User: A helix-borne tryptophan stands out at this site on ribose-phosphate pyrophosphokinase. The target sequence is: MFRLKLNDQDVFYKHFTFPGGEEHIKIQKAGIPVGHVQNVVIDAHIKSSADFIELALLVNAVRGLGNVDRLTTFHAYIPYFPYARQDRHCDFGEPLSVKWAAEFINSMNFDRVAIKDPHSHVVTSLINNVHVVPQDYIVRQYLGWFIRGNNAVLVAPDGGAAKKTEALSLSLDGVPVVYGHKNRDTKTGEIIGVSITNPELIKDCYLVVVDDICDGGRTFVELGKELQKHKPKHMTLFVTHGIFSKGLSVFDGIYDAVYADTVWWENITADGLPFKTENTGRVK

The starting minibinder, our first parent, is: VDYSDFGFYETSVVVYLRKNGKSKLLLVRVPYTDDDTGEELDDDEFEDKPQRRLKKIHEDFFGQ

Predicted structure:
Amino acid sequence: MFRLKLNDQDVFYKHFTFPGGEEHIKIQKAGIPVGHVQNVVIDAHIKSSADFIELALLVNAVRGLGNVDRLTTFHAYIPYFPYARQDRHCDFGEPLSVKWAAEFINSMNFDRVAIKDPHSHVVTSLINNVHVVPQDYIVRQYLGWFIRGNNAVLVAPDGGAAKKTEALSLSLDGVPVVYGHKNRDTKTGEIIGVSITNPELIKDCYLVVVDDICDGGRTFVELGKELQKHKPKHMTLFVTHGIFSKGLSVFDGIYDAVYADTVWWENITADGLPFKTENTGRVK
Amino acid sequence: VDYSDFGFYETSVVVYLRKNGKSKLLLVRVPYTDDDTGEELDDDEFEDKPQRRLKKIHEDFFGQ
């Protein structure tokens, strides 16, 4: 269920799934302004394709209100934009899913779409009226005190994280950066190891590994084990988007601290995914 | 950067801390409003409030 505001006032709606599986919503009359609606804000943490459909239905319902018109501004605040990691064609017959998702959000005609730490610039080039909360602002908000207060080294887990981690380093007066690199078998493409650039910088330092998203955590576990060989004093993992499909206990004995700005599950546990209820996020 | 311009009403963060077989799992919510007045925080307060709360959690757990 999303947070809906009309003229800065909270407005509630019912969300339910029909027996046939179709999502549906109904806006509650309480809180709807009597006069003209000047602005609409929807704060939507999209965690599934059904959530994306819910957003589209909610926008349609709000535009159908008698006091909403073409002068009404519509802002979407979407911490995680769906399909953002699927920003290239991988195999024959696979869609460019982020392009489809961007076309879908664009069809809703938002005047502003705010997103946090998108996977790449691909999604930001495709979304109309997009505004980005960059990773470096988010990390400084949670860990700026820690990084400035210690002998810290930032870790970019791979080449995909390098530019963002360097931007964070610059914003923190040039805190040193080391880089993870996956070593692959050239015949199979299988990862056979992880290496670290400039590993001499790590000893007795406070490491902060920074990336955009964590699912099961295997990549960060493998990286963390390689980093431990260089005898750091402390190891922190920060991700903007925490799916944590295998829970947080996978990090035990590797990271001393794990931070996530946005999490999929309110009742996440150290041992695994929370109890999956029927229609998680669909049942009111 | 002013997070209120992006319409996010609070900072929410999961913190998982572990030392010497102890662990602590928290969901930390930091509203972008003053706790006493309900007024929107200014830019300095907005950036400082989450850091102060997270620093205290870290210090309490690791025994600064």
């Amino acid at each position: 269920m999303f947070r809906l505001k009309l003229n800065d006032q909270d407005v509630f709606y019912k969300h339910f799934t029909f027996p046939g599986g179709e999502e549906h919503i109904k806006i509650q009359k309480a809180g709807i302004p009597v006069g003209h609606v000047q602005n609409v804000v929807i704060d939507a943490h999209i965690k599934s394709s059904a959530d994306f459909i819910e957003l589209a239905l909610l926008v349609n319902a709000v535009r159908g209100l008698g006091n909403v018109d073409r002068l009404t501004t519509f802002h979407a605040y979407i911490p995680y934009f769906p399909y953002a990691r699927q920003d290239r064609h991988c195999d024959f017959g696979e869609p460019l899913s982020v392009k489809w998702a961007a076309e879908f959000i664009n069809s809703m005609n938002f005047d502003r779409v705010a997103i946090k730490d998108p996977h790449s610039h691909v999604v930001t080039s495709l979304i109309n009226n997009v505004h980005v909360v960059p990773q470096d602002y988010i990390v400084r908000q949670y860990l700026g005190w820690f990084i400035r207060g210690n002998n810290a080294v930032l870790v970019a887990p791979d080449g995909g994280a390098a530019k963002k981690t360097e931007a964070l380093s610059l914003s923190l007066d040039g805190v040193p950066v080391v880089y993870g690199h996956k070593n692959r078998d050239t015949k199979t493409g299988e990862i056979i190891g992880v290496s670290i650039t400039n590993p001499e910088l790590i000893k007795d330092c406070y490491l902060v590994v920074v990336d955009d998203i964590c699912d099961g955590g295997r990549t960060f576990v493998e990286l963390g084990k390689e980093l431990q060989k260089h005898k750091p004093k402390h190891m922190t993992l920060f991700v903007t988007h925490g799916i944590f499909s295998k829970g947080l206990s996978v990090f035990d004995g590797i990271y001393d601290a794990v931070y996530a700005d946005t999490v999929w599950w309110e009742n996440i546990t150290a041992d695994g995914l929370p109890f999956k209820t029927e229609n998680t996020g669909r049942v009111k | 950067v002013d997070y209120s311009d992006f319409g996010f009403y609070e900072t929410s963060v999961v913190v998982y801390l572990r030392k010497n077989g102890k662990s602590k799992l928290l969901l930390v919510r930091v509203p972008y409003t003053d706790d006493d007045t309900g007024e929107e925080l200014d830019d300095d307060e907005f950036e400082d409030k989450p850091q102060r709360r997270l620093k205290k959690i870290h210090e309490d757990f690791f025994g600064q």

Expert: All structures and binding effects here are computed and would need experiments to confirm them. Each variant is compared with the parent, the best design so far.

User: In a binder loop, F6 rests on target A114 and H131, and Y9 on target R3 and K5. Is the F6S/Y9L version a better binder?

Expert: No, they are predicted to be on par, so the parent stays. S6 finds no lasting partner and L9 only grazes target D43, suggesting that neither aromatic ring is essential.

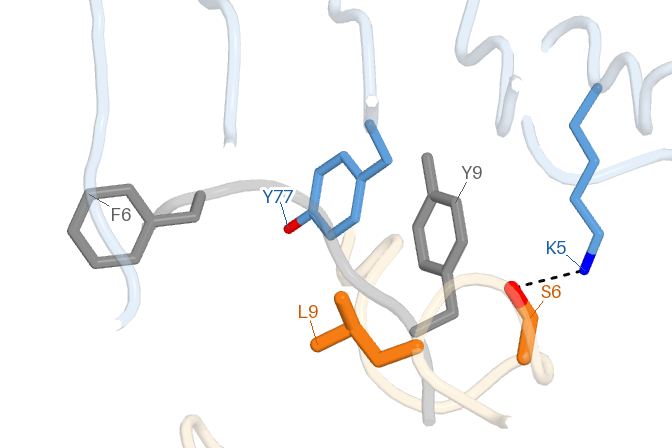
F6S/Y9L near target K5 and Y77, with the old binder overlaid on the new pose, old side chains gray, new ones orange and target residues blue. In every panel, a dashed line is a polar contact in that particular model; the description keeps to bonds found in a majority of the models.

User: Would F6L alone, replacing that ring against target A114 and H131, hurt the grip?

Expert: No, predicted binding holds steady, and the parent stays. Leucine keeps both contacts and adds target R112, so a smaller hydrophobic group seems adequate.

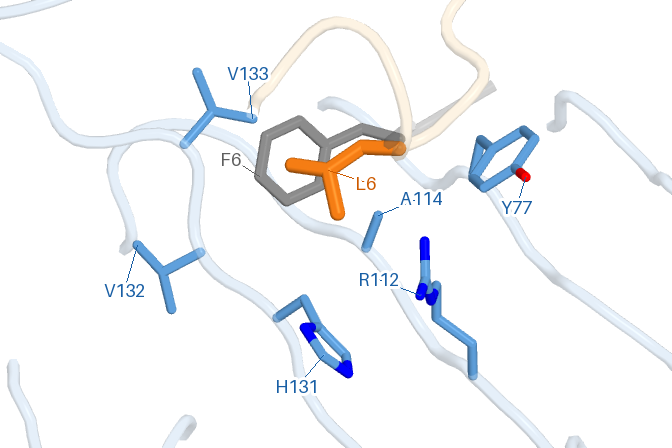
F6L beside target R112, A114 and H131.

User: R18, on the binder's first strand, forms a salt bridge with target D252 and a backbone hydrogen bond with D256. Does R18K gain or lose affinity?

Expert: Neither; predicted affinity is conserved, and R18 remains. Lysine preserves both interactions, so either positive side chain appears to serve.

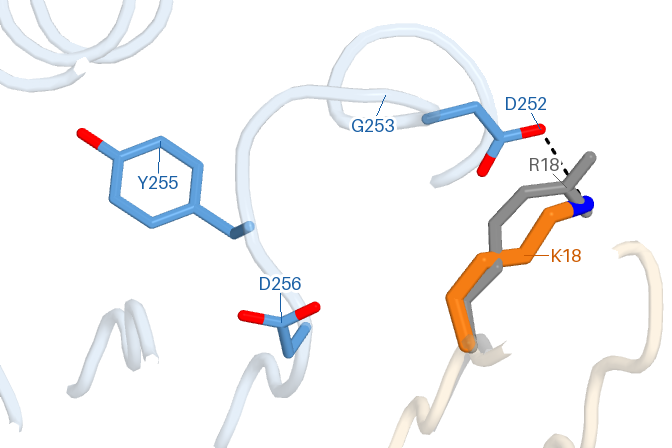
R18K beside target D252 and D256.

User: F62, on the binder's helix, lies against target D256. Does F62H make a better binder?

Expert: No, it is predicted to be far poorer. No reliable bound arrangement emerges, so new contacts cannot be read. The smaller, more polar ring may pack less well.

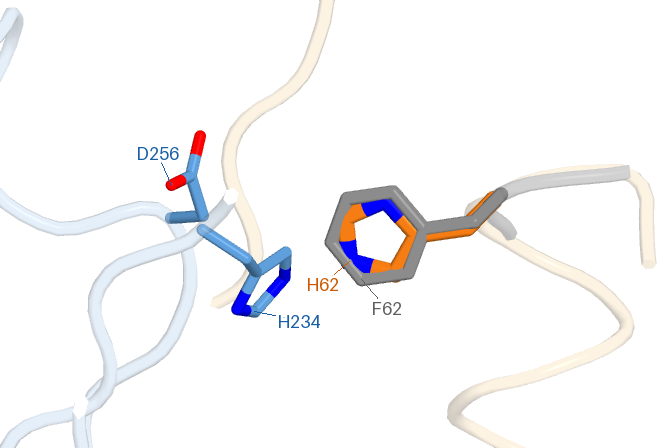
F62H near target H234 and D256.

User: Binder K55, also helical, leans on the target's tryptophan, W145. Would K55R weaken binding?

Expert: No, binding is expected to stay about level, and K55 remains. Arginine still meets W145, probably because both long side chains can lie along its ring.

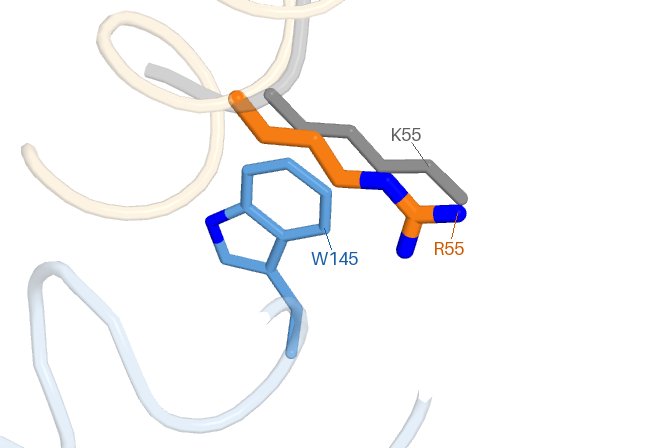
K55R against target W145.

User: Binder loop residue D5 hydrogen-bonds through its backbone to target R112. Does D5E gain or lose affinity?

Expert: Neither, by the prediction, so D5 stays. The longer glutamate forms a salt bridge with R112, which may simply offset the lost backbone bond.

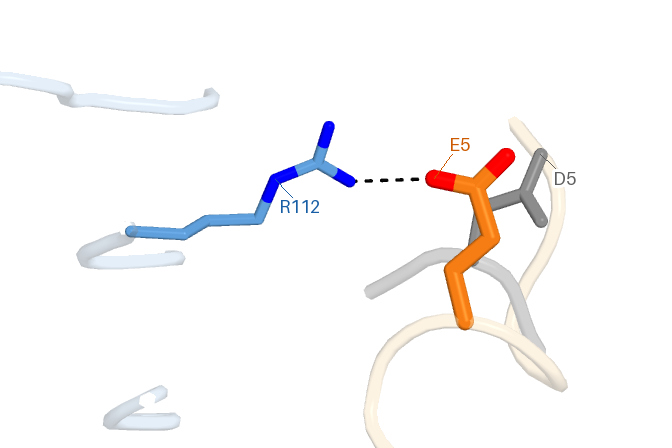
D5E beside target R112.

User: L54 in the binder's helix sits against target Y142. Is L54D an improvement?

Expert: No, it is a poorer binder in the prediction, with an uncertain placement. Putting a charge against an aromatic surface probably costs both hydrophobic packing and hydration.

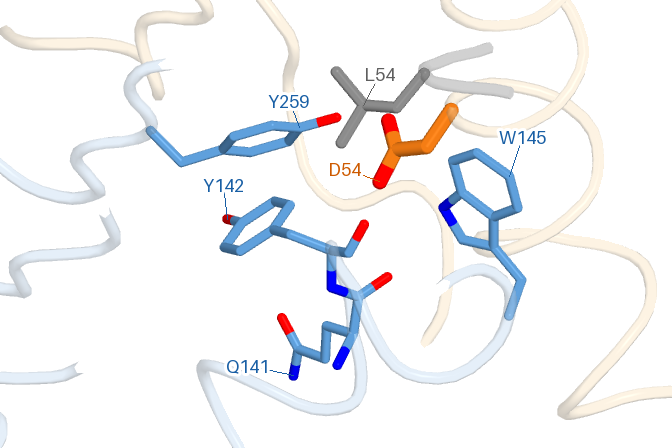
L54D near target Y142, W145 and Y259.

User: Binder strand residue T11 touches target Y142, while K55 touches target W145. Would T11L/K55V hurt the grip?

Expert: Yes, it is predicted to weaken binding. The complex is too uncertain to give contacts, and neither change is tested alone, so the loss cannot be assigned.

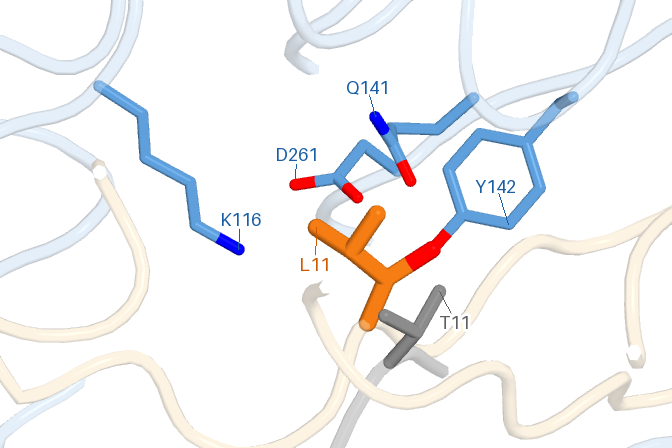
T11L near target Q141, Y142 and D261.

User: H58, on the binder's helix, nestles against target W145 and F146. Does H58R gain or lose affinity?

Expert: It loses a great deal of predicted affinity and has no dependable pose. This aromatic patch may suit a compact ring better than a long, charged chain.

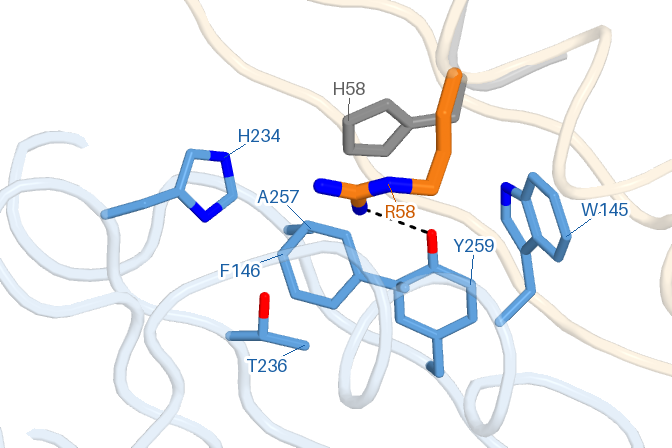
H58R among target W145, F146 and H234.

User: Is F6L/H58Y a better binder? It changes both the loop contact with target A114 and H131 and the helix contact with W145 and F146.

Expert: Yes, it is predicted to bind better and becomes the parent. Y58 keeps both aromatic neighbors and adds packing and a hydrogen bond with target H234, while L6 merely brushes target V133. Since F6L alone is neutral, the tyrosine probably supplies the gain.

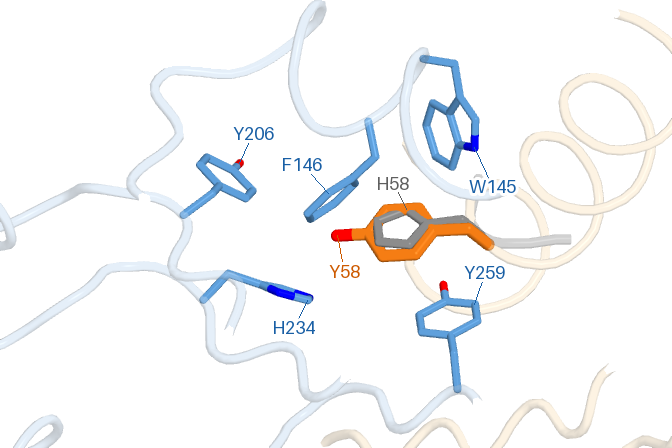
H58Y among target W145, F146 and H234.

User: Would Y58F, removing the hydroxyl that bonds to target H234, loosen the hold?

Expert: Yes, computed binding weakens. Phenylalanine still contacts target W145, F146 and H234, which suggests that the hydrogen bond contributes beyond the ring's packing.

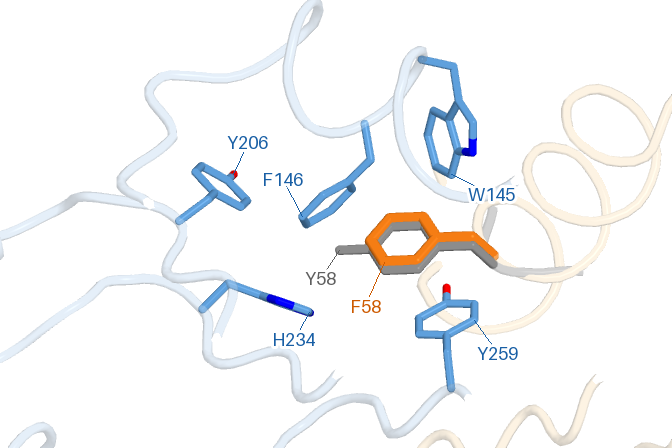
Y58F beside target W145, F146 and H234.

User: Binder strand residue Y16 contacts target L248, V258 and A270 and hydrogen-bonds to D252. Which way does Y16F move affinity?

Expert: Predicted affinity falls. F16 retains L248 and V258, including backbone pairing with the latter, but loses A270 and the D252 bond. Again, the hydroxyl seems to matter.

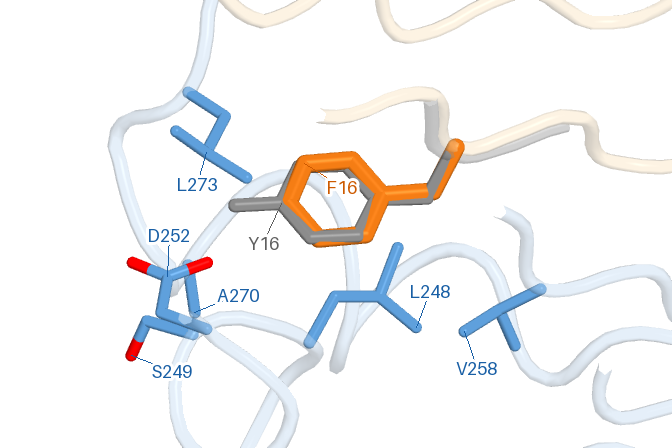
Y16F among target L248, D252, V258 and A270.

User: In this parent, D5 only skims target R112, and T11 rests on target Y142. Is D5L/T11E a better binder?

Expert: No, it is modelled as poorer. L5 hardly reaches target K116, and E11 has no stable partner. Losing the Y142 contact may contribute, but the two changes are not separated.

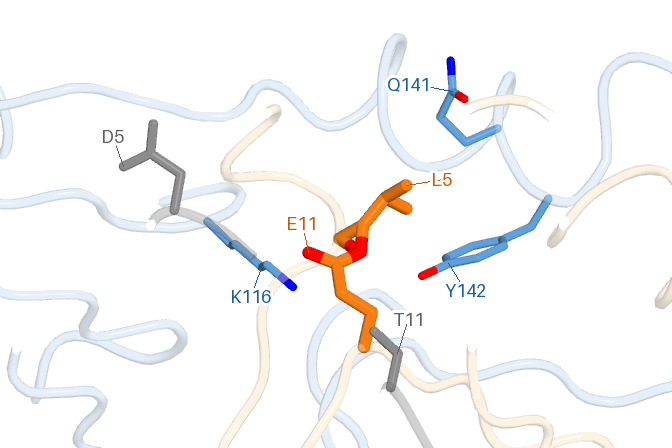
D5L/T11E near target K116, Q141 and Y142, with the old binder overlaid on the new pose.

User: Binder strand residue L17 meets target A257, and Y58 engages target W145, F146 and H234. Would L17A/Y58F hurt the grip?

Expert: Yes, predicted binding weakens sharply, leaving no trustworthy pose. The loss exceeds that of Y58F alone, so trimming L17 probably removes useful packing too.

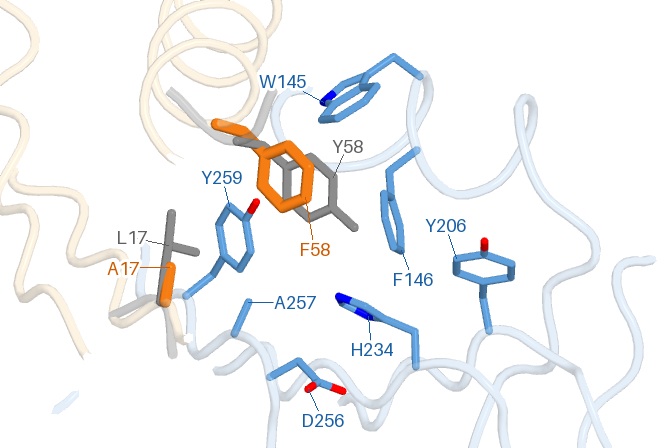
L17A/Y58F near target W145, F146, H234 and A257.

User: Binder loop residue Y9 now makes only glancing contact with target R3. Does Y9D gain or lose affinity?

Expert: It gains predicted affinity and becomes the parent. D9 forms salt bridges with target R3 and K5, so a carboxylate appears to suit this basic pair better than tyrosine or leucine.

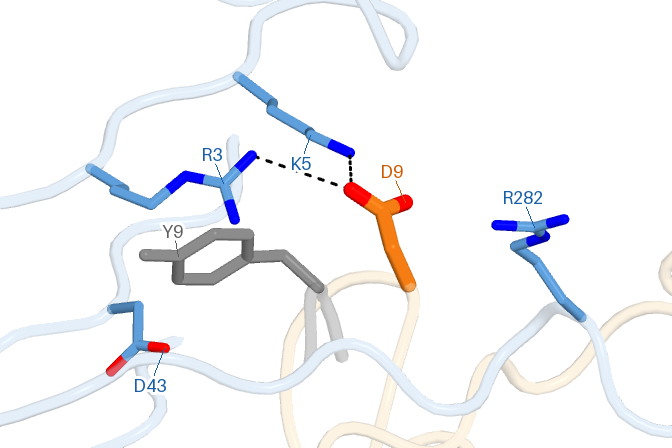
Y9D beside target R3 and K5.

User: K24, on the binder's second strand, lightly touches target E278. Is the K24R version better?

Expert: No, it is predicted to be much poorer. R24 holds no steady contact, and the binder's N-terminal contacts shift, with D2 losing a salt bridge to target R112. These differences do not readily explain so large a loss.

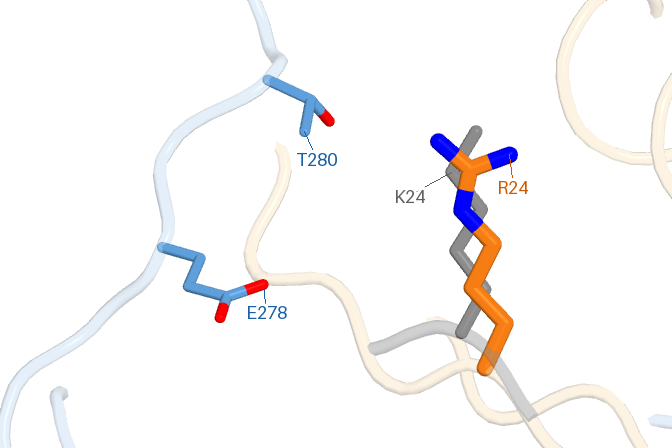
K24R near target E278 and T280.

User: Binder loop residue F8 lies across target R3, K5, V41, D43 and Y77. Would F8P hurt the grip?

Expert: No, it is predicted to improve it, and the change is kept. P8 touches only D43 and Y77, while binder L26 picks up target K276. Proline may stiffen the loop in a favorable shape, though the contacts alone do not establish why.

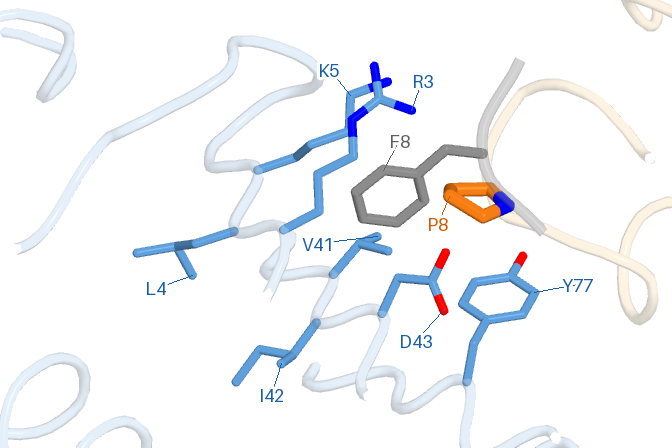
F8P near target R3, K5, D43 and Y77.

User: Which design is best overall?

Expert: The one carrying F6L/F8P/Y9D/H58Y, which has a confidently modelled interface and is predicted to bind far better than the start. Its sequence is: VDYSDLGPDETSVVVYLRKNGKSKLLLVRVPYTDDDTGEELDDDEFEDKPQRRLKKIYEDFFGQ

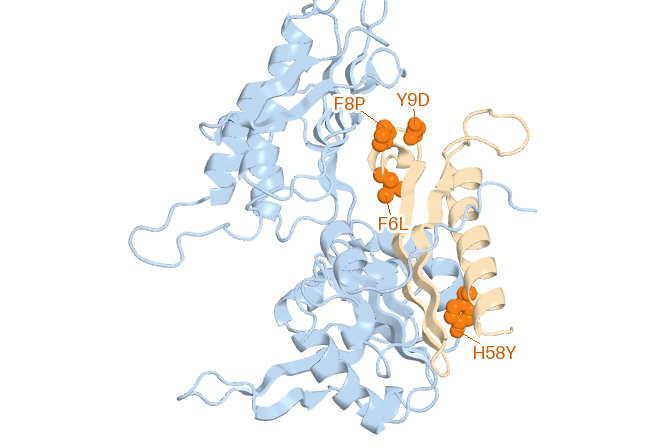
The final complex, with the target pale blue, the binder pale orange and side chains that differ from the start as orange spheres.

User: What does this target want from a binder?

Expert: The predictions favor a strand whose V14, Y16 and R18 pair backbones with target A260, V258 and D256. Along it, they favor tyrosine at 16 and a positive side chain at 18, both facing target D252, and probably leucine's bulk at 17.

On the binder's helix, they favor leucine at 54 against target Y142, phenylalanine at 62, and tyrosine at 58 to span target W145, F146 and H234. In the loop, they favor proline at 8 and aspartate at 9, the latter facing target R3 and K5, while position 6 is tolerant.

They argue against removing the binder's hydroxyls at 16 or 58, introducing charge at 54 or 58, and placing histidine at 62 or arginine at 24.